Mutating a nanobody against a Rhodococcus diguanylate cyclase domain-containing protein

Target sequence, which may be one domain of the protein: MSSRPGVGDALVFLIVCPDTASVEEAITLATRITELQIGADSAGHELRFTASVGVAVAGPEETRETLIRRADAAMYHAKATGRGYAVAP

Starting nanobody: EVQLLESGGGLVQAGDSLRLSCAASGRTYSIVSAGWFRQAPGKEREFVAAIRLFGGNTYYADSVKGRFTISRDNAKNTVYLQMNSLKPEDTAIYYCAASNFYSGTQIYAEDFYNYWGQGTQVTVSS

Backbone model:
Amino acid sequence: MSSRPGVGDALVFLIVCPDTASVEEAITLATRITELQIGADSAGHELRFTASVGVAVAGPEETRETLIRRADAAMYHAKATGRGYAVAP
Amino acid sequence: EVQLLESGGGLVQAGDSLRLSCAASGRTYSIVSAGWFRQAPGKEREFVAAIRLFGGNTYYADSVKGRFTISRDNAKNTVYLQMNSLKPEDTAIYYCAASNFYSGTQIYAEDFYNYWGQGTQVTVSS
């Protein structure tokens, strides 16, 4: 399981799981990440961050590159729709 | 793909109870939110209840709070809606919905959900 900050002014995270056994922990982490940004406010400048998380679970013999790309796509979809986190289908 | 199948609908009397089931199949590990919506004849489909499948938080429309309970059995990939103290205004087609997204604020909206069942009819006679 891994995560990293995003780029620019928004916080983005990718969580990749080697198999379905780690999905619940990844979802728990994604939930905590998205909830920790609630209530942040900065007068005089827009610091209304959202943290967006993409979660992907490796398929059989999936390469690290394709797994990360799927997590990234899920993260960008969550970010574009304001939906906290998403699990890649 | 994920597919959802509702069951448990039917005709009951006012005051009765009914339990709806929604069975999920396919890539169910990607589903993190589930809910129930309903549509009465001539009305827009409306939110009824939702649950986070991991963590277990539940959400209800004001019109059903205290009467309806959403729950899950992750081992069976099934979500339930226990409906008690049914009223004629609860008559509707009930739809199961599921999402690969999490949001505490968007969980009430239809467009939050990616997967939908075909619906099951609940009719409550007075």

The site on the target joins a strand and its flanking loops, G82 to P89, with nearby helices. It offers nonpolar surface at I27, V57, Y85 and V87, and charges at E24, E35, R70 and R83. The nanobody meets it with its binding loops, CDR1, CDR2 and CDR3. Numbering runs sequentially along each chain, with no antibody scheme, and all mutations are in the nanobody. Every structure and every effect on binding here is a computer prediction, not a measurement.

1. Problem: What happens when the starting design takes S to D at position 30 in CDR1 and Y to W at position 102 in CDR3? Solution: Predicted affinity falls. Originally S30 rests on target V87, while Y102 lies against target T31 and Y85 and hydrogen-bonds to E35. The mutant cannot be placed reliably, so its contacts are unknown. A charge beside valine or an oversized ring could be responsible.

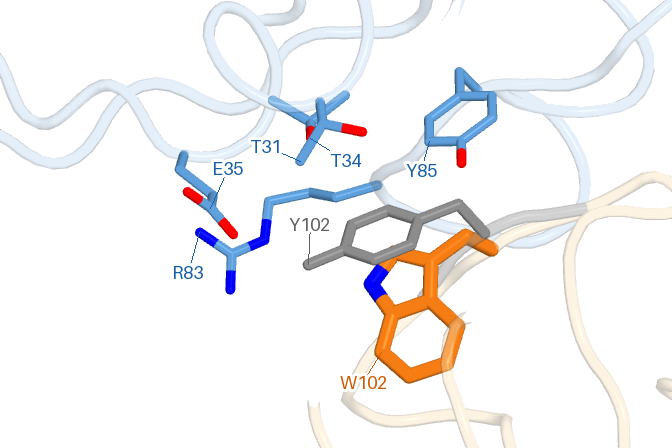
Y to W at position 102 near target T31, E35 and Y85, with the old side chain gray, the new one orange and target residues blue. In every panel, a dashed line is a polar contact in that particular model; the discussion ignores those that don't recur across predictions.

2. Problem: How do Y to F at position 29 in CDR1 and Y to H at position 102 fare? Solution: Predicted binding is about level, and the starting design remains the running best. F29 keeps tyrosine's contacts with target T20 and V57 and adds V23. H102 retains the packing and backbone hydrogen bond with target Y85 but loses T31 and E35. Either these changes matter little or they offset each other.

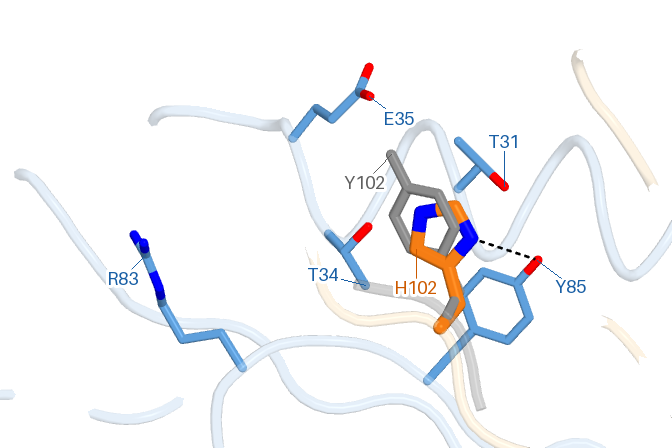
Y to H at position 102, with target T31, E35 and Y85.

3. Problem: What follows from R to I at position 27 in CDR1 and F to Y at position 112 in CDR3? Solution: The mutant is a poorer predicted binder. R27 sits near the like charge of target R70 and hydrogen-bonds to the backbone of P89; F112 leans on target R83. Removing a repulsion might seem helpful, but the mutant has no dependable modelled position, and the contacts leave its decline unexplained.

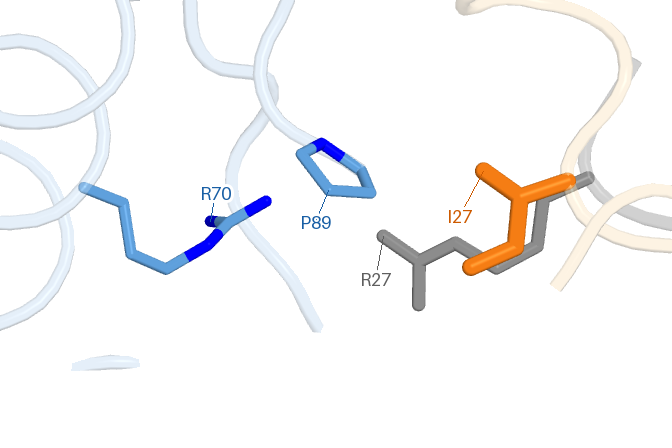
R to I at position 27, with target R70 and P89.

4. Problem: Within CDR3, what is the effect of N to I at position 100 and D to E at position 111? Solution: This mutant is predicted to bind more weakly, and its placement is uncertain. N100 hydrogen-bonds to the backbone of target V87 through both its backbone and its side chain, and D111 forms a salt bridge with target R83. Isoleucine cannot make the side-chain bond, and glutamate holds its charge farther out, so either could disturb the fit.

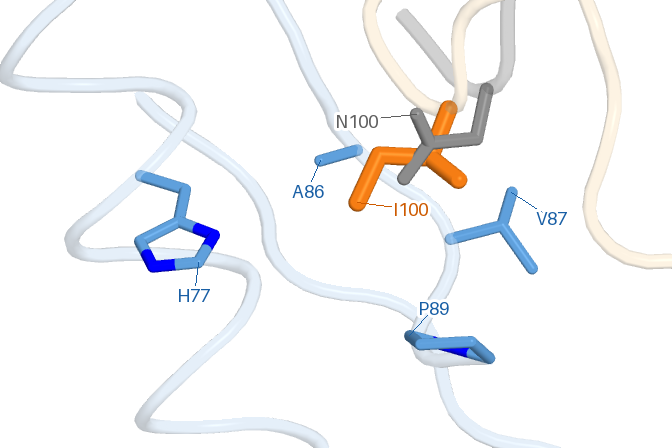
N to I at position 100, with target A86, V87 and P89.

5. Problem: How does the design respond to Y to L at position 29 and Y to T at position 115 in CDR3? Solution: It comes out behind in the prediction. Y29 covers target T20 and V57, whereas Y115 only grazes target P89. Since the mutant with F29 holds level, position 29 may prefer a ring, but no trustworthy structure emerges to support that idea.

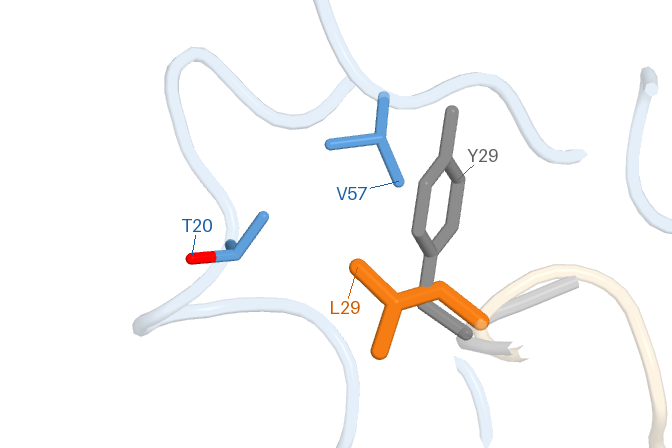
Y to L at position 29, with target T20 and V57.

6. Problem: What do R to D at position 52 in CDR2 and F to Y at position 101 in CDR3 do? Solution: They lower predicted affinity and leave the binding geometry unresolved. F101 nestles among target H77, A78, R83 and A86, where an added hydroxyl may be hard to accommodate. R52 has no lasting target contact, though reversing its charge could affect the neighboring loops.

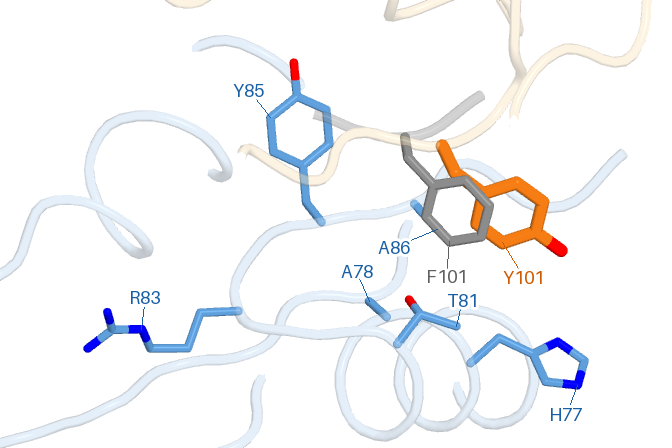
F to Y at position 101, with target H77, A78, R83 and A86.

7. Problem: Where do V to I at position 32 in CDR1 and F to W at position 101 leave the design? Solution: It is predicted to bind more weakly. V32 touches target I27 and Y85, and F101 already has close neighbors on the target. Both replacements add bulk, so crowding is plausible, although the new complex is too uncertain to show it.

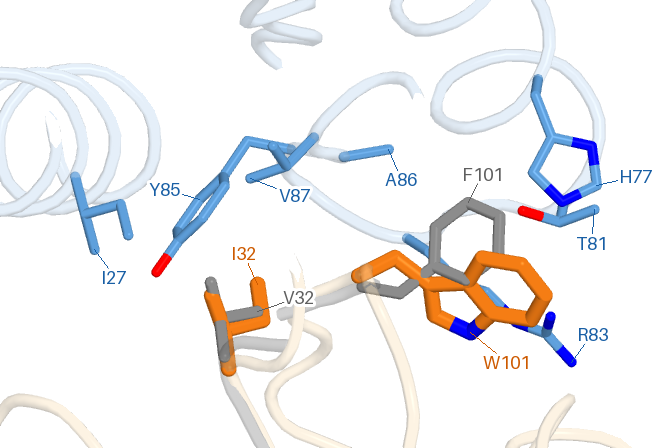
F to W at position 101 and V to I at position 32, with target I27, H77, R83 and Y85.

8. Problem: What comes of F to Y at position 54 in CDR2 and F to L at position 101? Solution: Predicted affinity is essentially unchanged, and neither mutation is kept. Y54 meets target E24 and I27 just as phenylalanine does. L101 holds target H77 and A86 but gives up A78 and R83. Elsewhere, nanobody R27 gains packing against target P89, while nanobody Q106 and D111 lose hydrogen bonds to the target loop at G82 and R83. Leucine seems tolerable in this pairing.

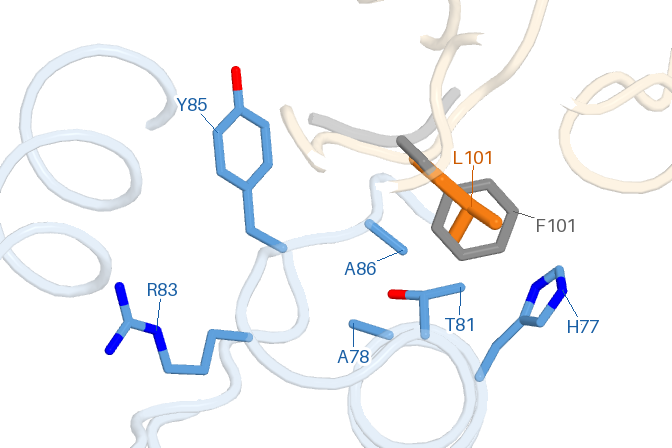
F to L at position 101, with target H77, A78, R83 and A86.

9. Problem: How does a mutant with R to P at position 27 and S to I at position 30 compare? Solution: It is predicted to bind far more tightly and becomes the running best. P27 makes no persistent target contact, giving up the hydrogen bond to target P89 but also removing the positive charge near R70. I30 spans target V87 and P89, where serine reaches only V87. Nanobody Y102 also gains a backbone hydrogen bond with target G84. Broader nonpolar contact and relief of repulsion may both help, though removing the arginine is not sufficient in mutant 3.

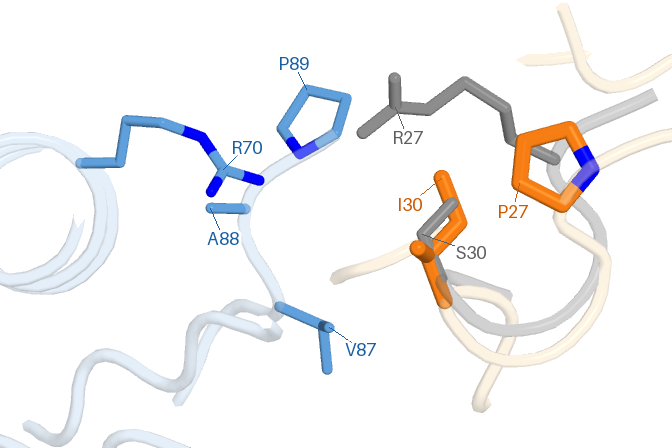
S to I at position 30 and R to P at position 27, with target R70, V87 and P89.

10. Problem: With P27 and I30 in place, what is the effect of V to L at position 32 and A to M at position 34, both in CDR1? Solution: Predicted affinity rises, and both mutations carry forward. L32 keeps target I27 and Y85 and extends to V87, suggesting a fuller fit to this nonpolar patch. The salt bridge from nanobody D111 to target R83, seen in the starting design, is regained. Neither A34 nor M34 consistently touches the target, so any contribution there is probably indirect.

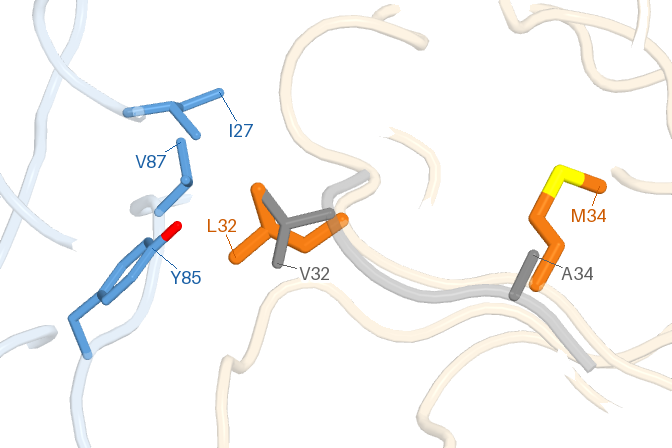
V to L at position 32 and A to M at position 34, with target I27, Y85 and V87.

11. Problem: What happens with N to Y at position 100 and S to T at position 103 in CDR3? Solution: The mutant comes out far behind in the prediction, with no settled orientation on the target. In the running best, N100 bonds to the backbone of target V87 and S103 lies against target R83. A large ring probably cannot reproduce the small amide's bond, and threonine's extra methyl may also interfere.

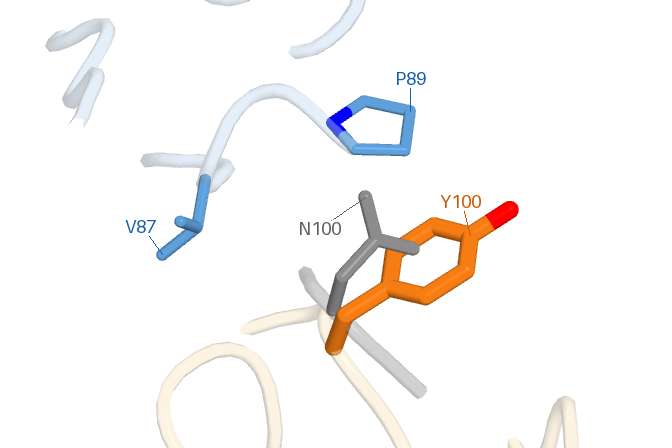
N to Y at position 100, with target V87 and P89.

12. Problem: How do N to K at position 100 and F to V at position 101 fare? Solution: Predicted affinity falls sharply. The new contacts cannot be assigned with confidence. Lysine may be too long to replace asparagine's bond to target V87, and valine too short to fill the space between target H77, A78, R83 and A86.

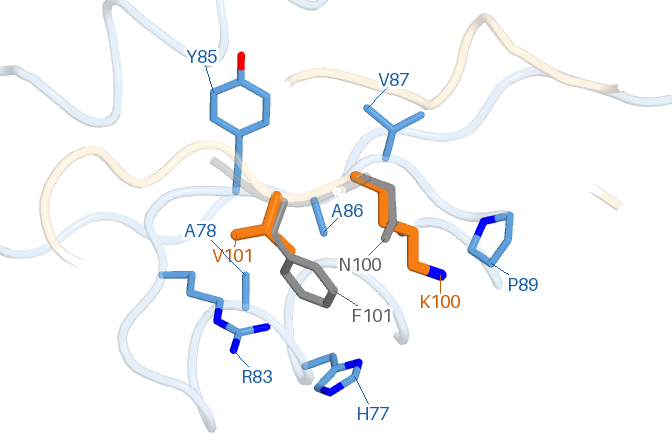
F to V at position 101 and N to K at position 100, laid onto the earlier design's pose, with target H77, R83, A86 and V87.

13. Problem: What results from N to S at position 100 and Y to D at position 102? Solution: This is a much poorer predicted binder, with no reliable arrangement to inspect. Serine may fall short of the backbone of target V87. Aspartate removes the ring lying on target T31 and Y85 and would bring negative charge toward E35. The two effects cannot be separated.

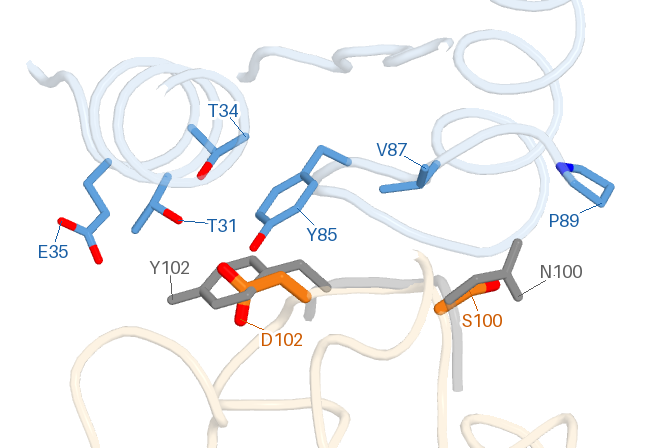
Y to D at position 102 and N to S at position 100, with target T31, E35, Y85 and V87.

14. Problem: What do I to Y at position 30 and G to K at position 104 in CDR3 do? Solution: The mutant comes out ahead in the prediction and becomes the running best. Y30 keeps isoleucine's contacts with target V87 and P89 and adds A88, as might be expected of a broad ring. K104 just brushes target E35, where glycine has no regular contact. The opposite charges could help, so the gain cannot be assigned to tyrosine alone.

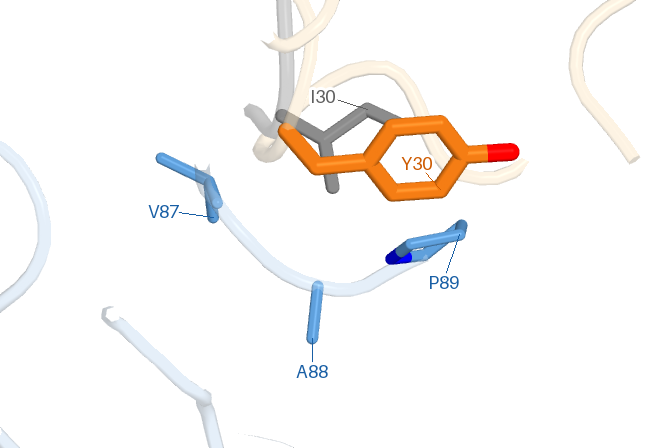
I to Y at position 30, with target V87, A88 and P89.

15. Problem: How does the design respond to Y to V at position 29 and F to W at position 54? Solution: It is predicted to bind more weakly. V29 loses target T20 and V57 and touches V23 instead. W54 keeps target E24 and I27 and also reaches V23. Losing the ring's reach at position 29 is a plausible cause, consistent with the F29 and L29 mutants, though tryptophan may carry its own cost.

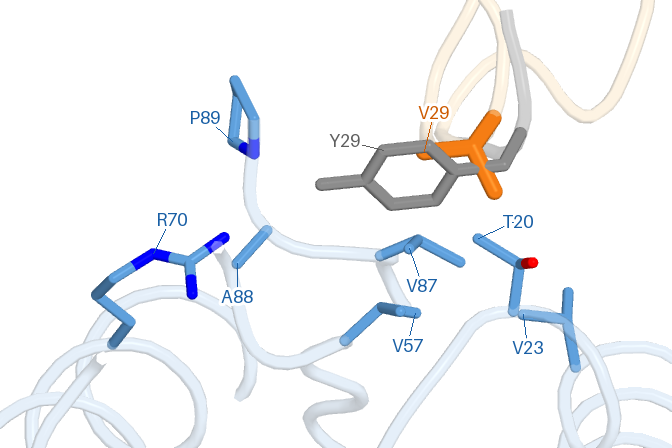
Y to V at position 29, with target T20, V23 and V57.

16. Problem: What follows from Y to D at position 102 and F to W at position 112? Solution: Predicted affinity drops steeply. D102 keeps the packing and backbone bond with target Y85 but loses T31, E35 and G84. W112 rests on target T81 instead of R83. Nanobody F101 and S103 also lose their hold on target R83, and nanobody Q106 loses its bond to target T81. Because the H102 mutant holds level without T31 and E35, the likelier causes are negative charge near E35, disruption around R83, or both.

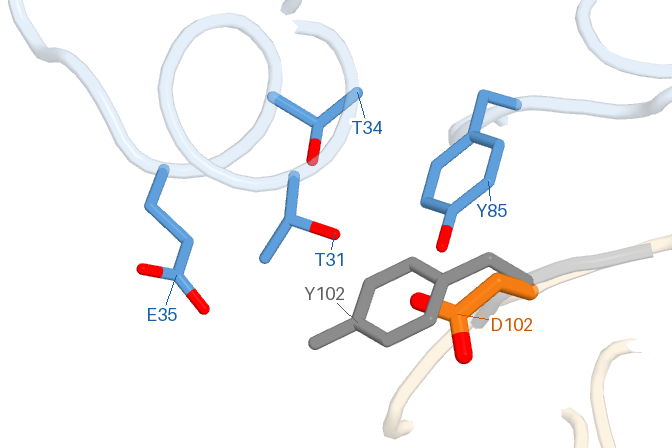
Y to D at position 102, with target T31, E35 and Y85.

The best design overall is mutant 14, which carries P27, Y30, L32, M34 and K104. Its interface is confidently modelled, and it is predicted to bind far more tightly than the starting nanobody.

Final sequence: EVQLLESGGGLVQAGDSLRLSCAASGPTYYILSMGWFRQAPGKEREFVAAIRLFGGNTYYADSVKGRFTISRDNAKNTVYLQMNSLKPEDTAIYYCAASNFYSKTQIYAEDFYNYWGQGTQVTVSS

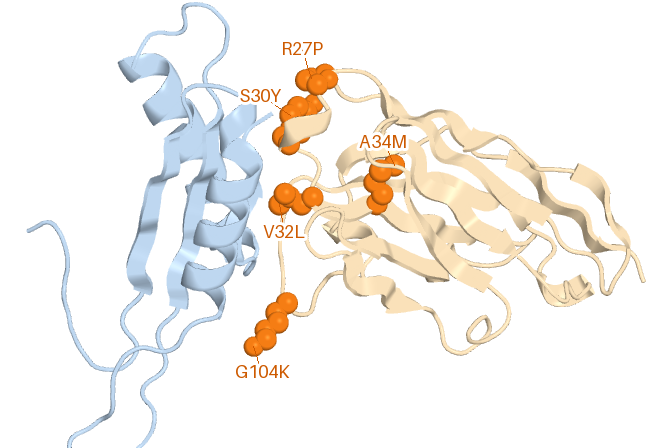
The whole final complex, with the target pale blue, the nanobody pale orange and side chains that differ from the start as orange spheres.

The predictions favor a binder that covers the target's nonpolar surface with CDR1. That means an aromatic ring at position 29 against target T20 and V57, a large residue such as tyrosine at 30 over target V87 to P89, and leucine at 32 against target I27, Y85 and V87. In CDR2, phenylalanine or tyrosine at 54 suits target E24 and I27. Nanobody P27, M34 and K104 accompany the gains with little direct contact, and because all mutations come in pairs, individual preferences remain inferences.

In CDR3, the predictions favor keeping the hydrogen bonds along the target strand, with asparagine at 100 and an uncharged ring at 102, either tyrosine or perhaps histidine. Position 101 suits a nonpolar side chain such as phenylalanine or leucine. Nanobody S103, Q106, D111 and F112 surround target R83 with packing, hydrogen bonds and a complementary charge. The changes to avoid, judging by the poorer predicted binders, are replacing N100, putting aspartate at 30 or 102, removing the ring at 29, enlarging the rings at 101, 102 or 112, and shrinking 101 to valine.